The target is a DUF4258 domain-containing protein from Candidatus Thorarchaeota, possibly a single domain of it. The modelled site spans a face of β-strands and the neighbouring helices, and the binder is a nanobody, numbered sequentially along its chain.

Target sequence: MIIFTKHALERMKQRAITRDEVIQVLSTSKERMTDSLGHSSAQMDSNGKILRVFFVEQDGNIVVITAYRTSKIKYRKT

Starting nanobody: EVQLLESGGGLVQPGGSLRLSCAASGRTSGIIVMAWFRQAPGKERELVSEIFSDGDTDYADSVKGRFTISRDNSKNTLYLQMNSLKPEDTAVYYCNAYSLEGLREPKYWGQGTLVTVSS

In silico complex, binder last:
């Protein structure tokens, strides 16, 4: 189950990111990371950009905190 | 139960620099996103920059390349380095913290610090 926070929906609207794009990243991404605080990210390459989804897991749900697009080289897989 | 205290505002000439600080205290371990907002007289409060718990950052277009957000986790302190300041940057700057507590999305705000860019 995927839950979108109000924070996430506000940022996605500002950035023109759809729920479907976020769901696709979460369901198909092979690039996931979790920090020492249990906060996770998933990302997917797109044409010259990376769509990143920042989330936490609560009670068996994925809770989306935000999503954004970046060109930053550090997020590209090697 | 999170307290935020901003400092570092003041009067500066165009082209100058300032560094804002925001000391966080209380139950800070639940904070997921920290941010700087600003509100100019007669305008709506706007997001300036965010930093996420993984260290990644995002900026409003109007400040990209001039402002840098950072955080020192050992001091629970958020910074905003503001370079190449313009009169348009004049505003009260607010520190903001976002937490997620079950279904609740509490946000915490500082009292603000005034930045005036004027010749």
């Amino acid at each position: 189950m995927i839950i979108f926070t109000k924070h996430a929906l506000e940022r996605m609207k500002q950035r023109a990111i759809t729920r479907d794009e976020v769901i696709q990243v979460l369901s198909t991404s092979k690039e996931r990371m979790t920090d020492s605080l249990g906060h996770s990210s998933a990302q997917m390459d797109s044409n010259g950009k990376i769509l990143r989804v920042f989330f936490v897991e609560q009670d068996g749900n994925i809770v989306v905190i935000t999503a954004y697009r970046t060109s930053k080289i550090k997020y590209r897989k090697t | 139960e999170v307290q935020l205290l901003e400092s570092g505002g003041g009067l500066v000439q165009p082209g100058g620099s300032l560094r804002l600080s925001c000391a966080a205290s209380g139950r800070t371990s639940g904070i997921i996103v920290m941010a700087w907002f600003r509100q100019a007289p007669g305008k709506e409060r706007e997001l300036v920059s965010e930093i996420f718990s993984d260290g990644d950052t995002d900026y409003a277009d109007s400040v990209k390349g001039r402002f840098t957000i950072s955080r020192d986790n050992s001091k629970n302190t958020l910074y905003l380095q503001m370079n190449s300041l313009k009169p348009e940057d004049t505003a009260v700057y607010y520190c903001n913290a976002y937490s997620l507590e079950g279904l609740r999305e509490p946000k915490y705000w500082g009292q603000g610090t005034l930045v005036t860019v004027s010749s």

The target's strands offer nonpolar and aromatic side chains, including I3, F54, V63, I65 and Y68, bordered by basic residues such as R11, R15, R52 and K72. All structures and binding changes here come from a model that scores predicted interfaces, not from measurement. Each design is compared with the parent sequence, the best one up to that point.

S53T+Y98K+L100G is predicted to be harmful. In the parent, binder S53 hydrogen-bonds to target D35 and H39, while in CDR3, Y98 rests against target H7 and I65, and L100 against V63. The variant has no reliably modelled pose, and the three replacements cannot be judged separately.

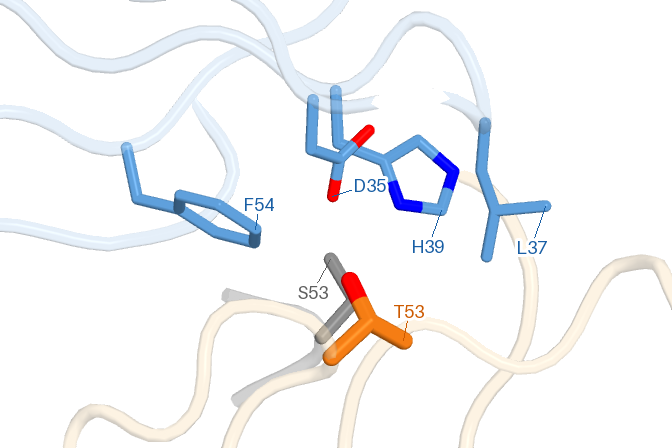
S53T laid onto the parent's pose near target D35, H39 and F54, with the old side chain gray, the new one orange and target residues blue. The close-ups each come from a single predicted structure, whose polar contacts are dashed; some don't hold up in repeat predictions, and the text doesn't count them.

P106S comes out ahead in the prediction and enters the parent sequence. Neither residue at this CDR3 position keeps a steady hold on the target. Nearby, however, binder G102 gains a backbone hydrogen bond to target Q58, and binder L103 settles against target I3 and V63. Removing the rigid proline may let the loop fit the strands more closely.

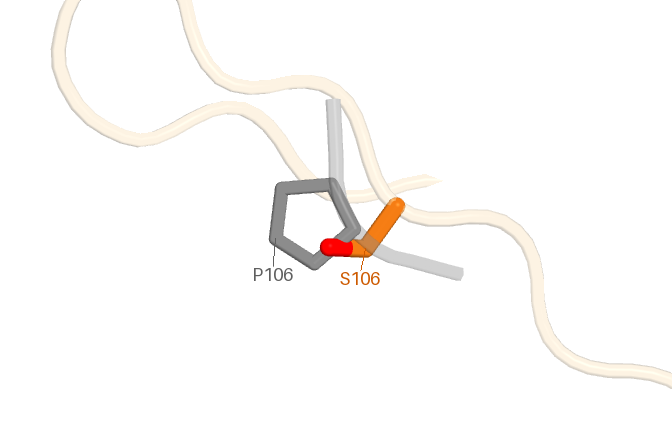
P106S, with no target residue close enough to be drawn.

E50T is expected to reduce affinity. Binder E50, in CDR2, forms salt bridges with target R11 and R15, whereas the short, neutral threonine only grazes R15. The lost charge pairing is the likely cost.

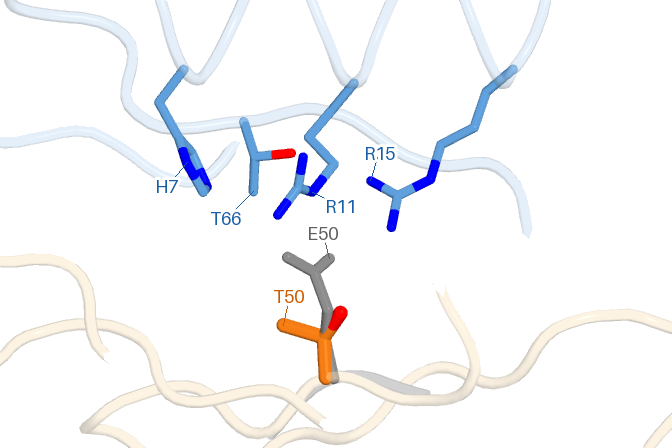
E50T beside target H7, R11, R15 and T66.

D54N is predicted to be harmless, with no gain either, and the parent stays. This CDR2 residue gives up a salt bridge with target R52 and lies against target F54 instead. The charge seems dispensable here.

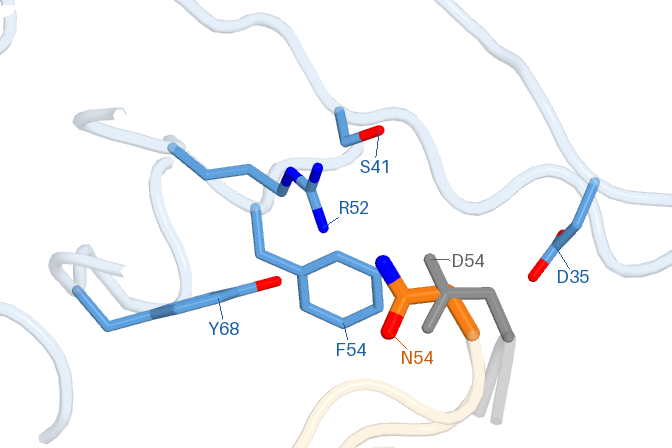
D54N near target D35, R52 and F54.

S53Y+Y98R+L100H is far inferior by the score. It replaces the binder serine that hydrogen-bonds to target H39, the tyrosine covering target H7 and I65, and a leucine now only brushing the surface. No dependable pose emerges. Crowding near H39 or a positive charge against I65 could contribute, but neither is isolated.

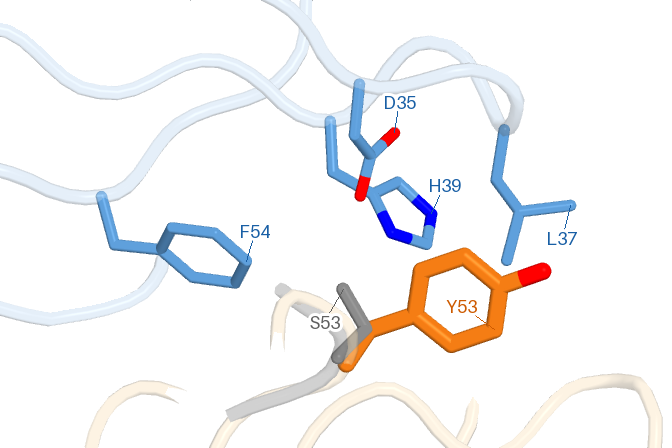
S53Y laid onto the parent's pose near target D35, H39 and F54.

K107W is predicted to stabilize the complex and is carried forward. The CDR3 lysine forms a salt bridge with target E10, while the tryptophan lies against K6 and H7 on the same helix. Covering these side chains with a broad ring appears to be worth more than the ion pair.

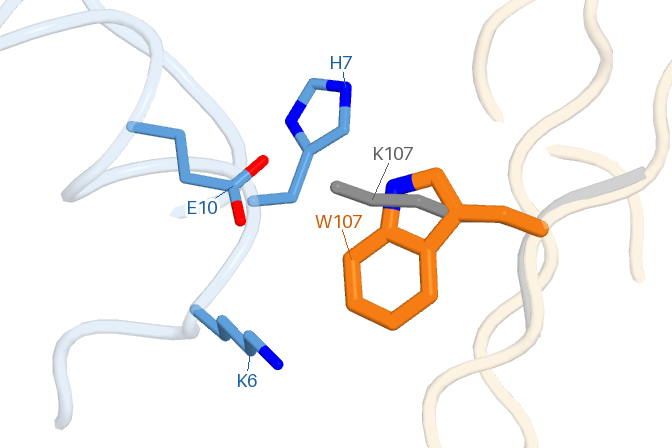
K107W beside target K6, H7 and E10.

E50W is predicted to destabilize the complex severely. The binder's salt bridges to target R11 and R15 are removed, and the model finds no convincing pose. With both a small and a large neutral residue faring poorly, the negative charge probably matters, and tryptophan's bulk may add to the damage.

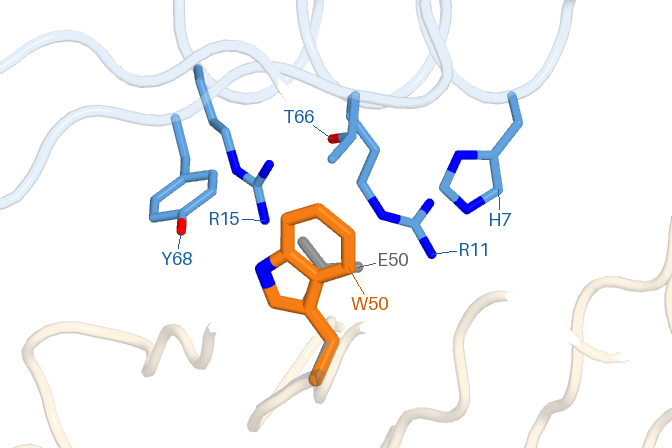
E50W laid onto the parent's pose near target H7, R11 and R15.

D54E+Y98F+W107Y comes out behind in the prediction. Binder residue 54 shifts from target F54 to D35, placing two acids together. Binder F98 keeps the contacts with target H7 and I65, while Y107 hydrogen-bonds to the backbone of H7 but no longer covers K6. Repulsion and reduced coverage are both plausible causes, though the blame cannot be divided.

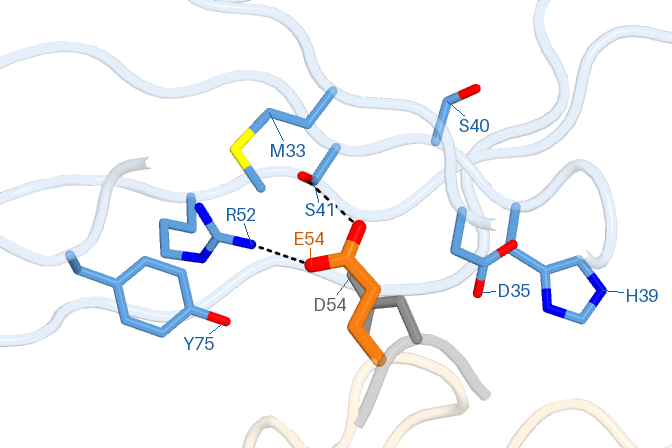
D54E near target D35, H39, S41 and R52.

I32V leaves the score about level and is not kept. In CDR1, the isoleucine touches target F54 and I65, and the valine touches H39 and I65. Either branched nonpolar side chain seems to serve.

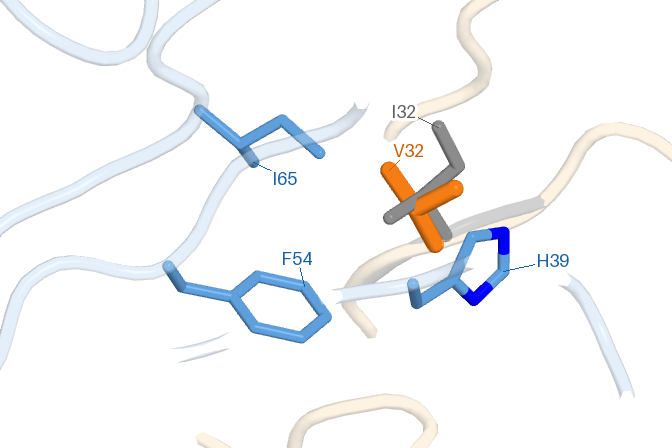
I32V beside target H39, F54 and I65.

D56L+G102S+L103S is inferior by the score. Binder D56 forms salt bridges with target R52 and K72 and hydrogen bonds with Y68 and Y75, whereas leucine merely rests on R52. In CDR3, S102 preserves the backbone bond to target Q58, but S103 gives up the leucine's contacts with I3 and V63. Either the polar or the nonpolar loss could account for the result.

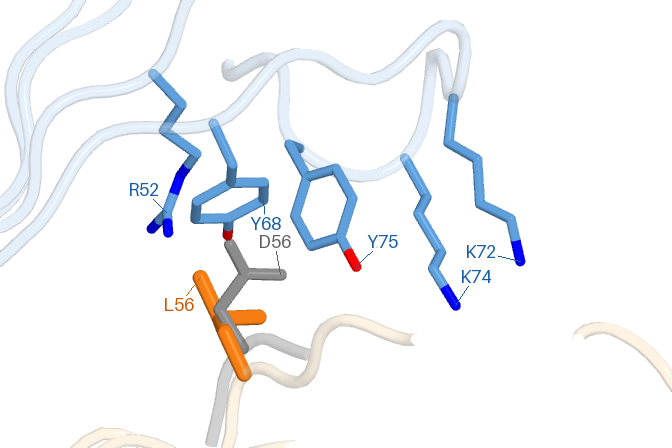
D56L among target R52, Y68, K72 and Y75.

F52W+Y98F+L100V is expected to reduce affinity sharply. In the parent, binder F52 sits against target F54, T66 and Y68, binder Y98 covers H7 and I65, and L100 makes only glancing contacts. The variant cannot be placed with confidence. Since an earlier design with F98 keeps its pose, an oversized tryptophan is a reasonable suspect, though it is not tested alone.

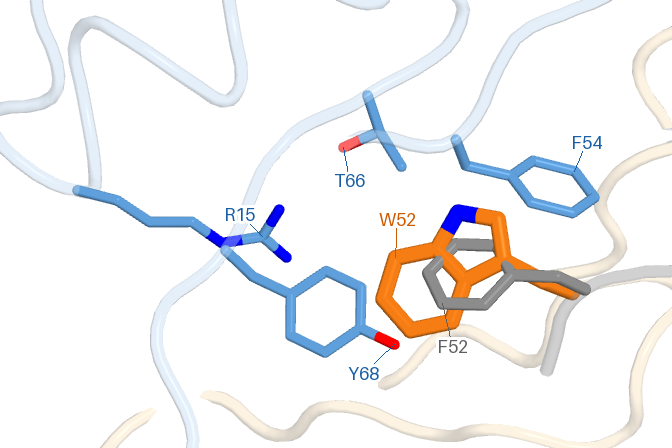
F52W laid onto the parent's pose near target F54, T66 and Y68.

Y59N makes little difference to the prediction, so the parent is unchanged. Neither side chain at this CDR2 position has a lasting contact with the target, which fits the flat result.

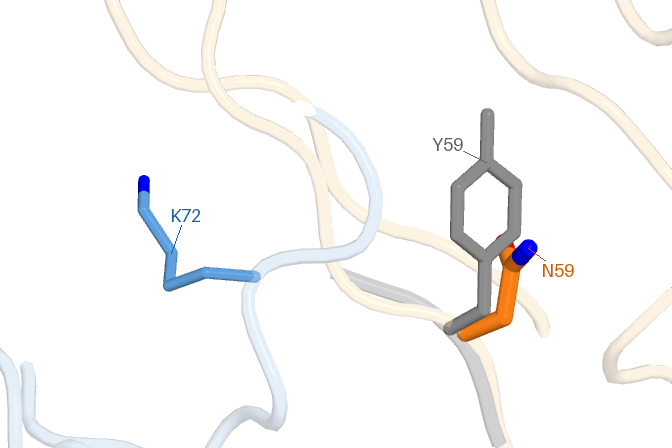
Y59N near target K72.

F52L is superior by the score and joins the parent sequence. The CDR2 leucine touches the same target residues as the phenylalanine: F54, T66 and Y68. Elsewhere, binder V33 gains contact with target H7, and binder S53 loses its packing against H39. A smaller nonpolar residue may let the surfaces seat better, although the contacts alone do not establish why.

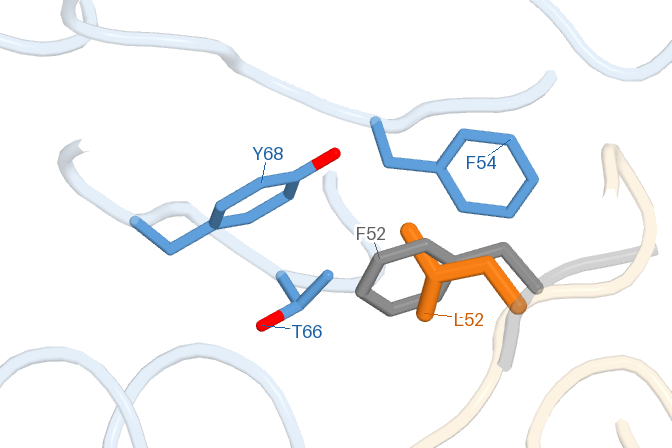
F52L against target F54, T66 and Y68.

S29F+D54N+R104L is predicted to be roughly neutral and is set aside. Binder positions 29, in CDR1, and 104, in CDR3, have no steady target contact before or after. Binder N54 stays against target F54 without the salt bridge to R52. Binder D56 and T57 also lose their bonds to target K72, with little net effect.

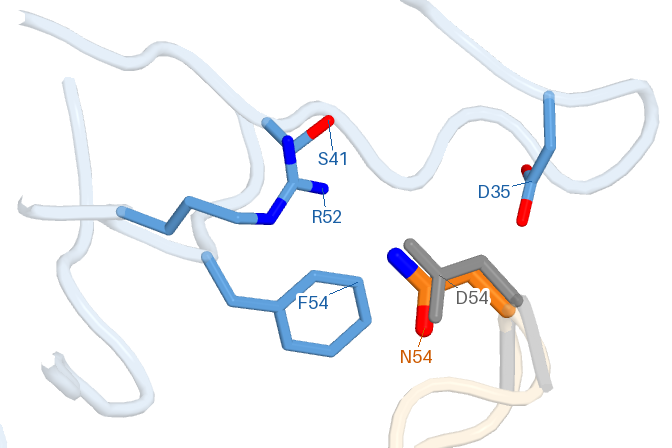
D54N near target D35, S41, R52 and F54.

Y98T is predicted to be very harmful. The threonine still touches target H7 but no longer reaches I65. Other contacts go too: binder I32 leaves target F54, and binder G102 and L103 lose Q58 and V63. This suggests that the ring supports the surrounding loops as well as making its own contacts.

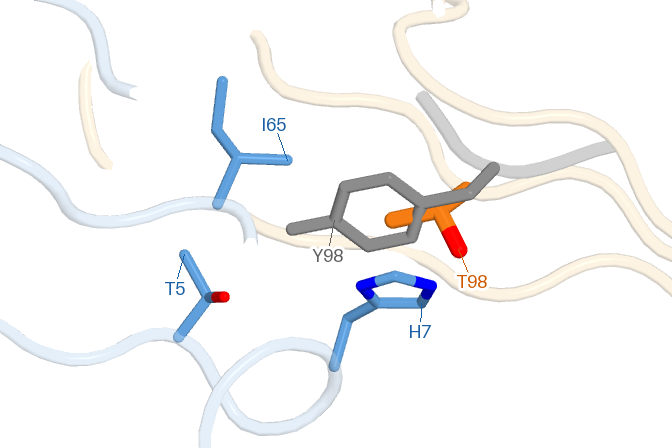
Y98T beside target T5, H7 and I65.

Y98G also comes out far behind in the prediction. Glycine holds neither target H7 nor I65, and binder I32, L103 and W107 lose contact with target F54, V63 and K6, respectively. As with threonine, a new hydrogen bond from binder E50 to target H7 does not compensate. Both results point to a need for a large ring here.

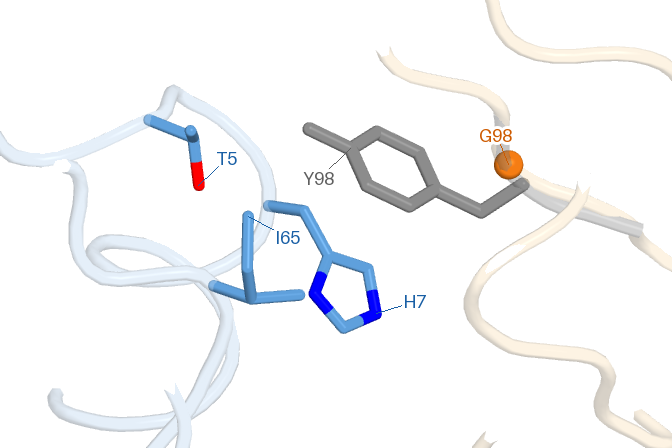
Y98G beside target T5, H7 and I65.

S29F+D54N+D58I is expected to enhance affinity, and all three replacements are carried forward. Binder F29 makes no steady contact, and N54 again keeps target F54 while losing the salt bridge to R52. In CDR2, I58 gives up the aspartate's salt bridge with target R15 but stays against Y68. The first two replacements give no gain alongside R104L, so D58I is the likeliest contributor, perhaps because a nonpolar side chain better suits the tyrosine ring. It is not tested alone, however.

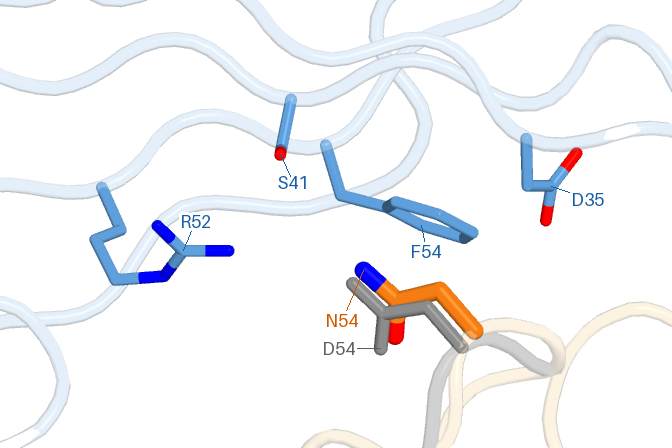
D54N with target D35, S41, R52 and F54.

I58F is predicted to destabilize the complex. The phenylalanine lies against target R15 rather than Y68, and although binder L52 now touches Y68, that does not make up the difference. The larger ring may not fit where isoleucine sits.

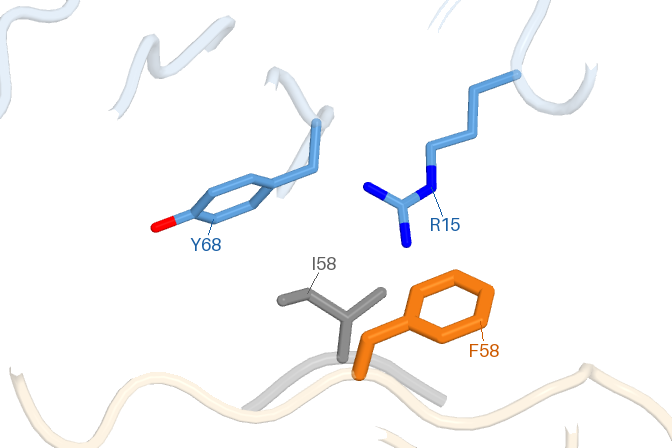
I58F near target R15 and Y68.

The best design overall carries S29F+F52L+D54N+D58I+P106S+K107W. It comes out far ahead of the starting nanobody in the prediction, with a confidently modelled interface.

Final sequence: EVQLLESGGGLVQPGGSLRLSCAASGRTFGIIVMAWFRQAPGKERELVSEILSNGDTIYADSVKGRFTISRDNSKNTLYLQMNSLKPEDTAVYYCNAYSLEGLRESWYWGQGTLVTVSS

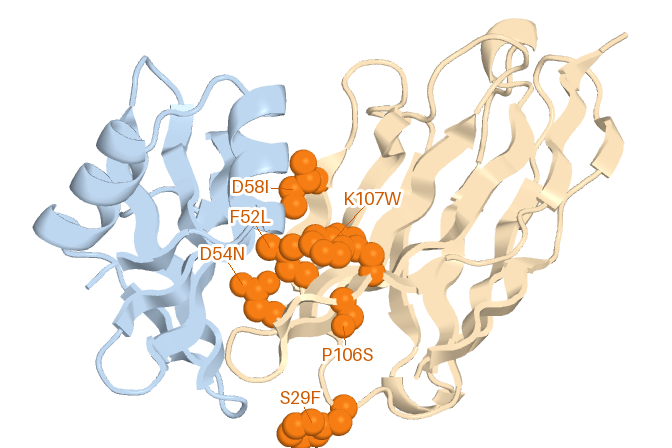
The final complex, with the target pale blue, the binder pale orange and side chains that differ from the start as orange spheres.

Against this target, the predictions favor nonpolar packing on the strands and first helix, flanked by acids that meet its basic residues. Binder Y98 is central, covering target H7 and I65, and E50 supplies the negative charge for target R11 and R15. Mid-sized aliphatic residues suit binder position 52, against target F54 and T66, and position 58, against Y68, while position 32 takes isoleucine or valine. In CDR3, the predictions favor serine over proline at 106 and tryptophan at 107, over target K6 and H7.

Binder S53, D56 and L103 are worth keeping for their contacts with target H39, the R52/Y68/Y75 cluster and I3/V63, respectively, though they are only changed in combinations. Binder E105 also bonds to the backbone of target K6 and H7 but is untested. Not every salt bridge earns its place, since those from binder positions 54, 58 and 107 are all absent from the best design. The predictions argue against shrinking residue 98, neutralizing residue 50 and placing a large ring at 58 or, less certainly, at 52.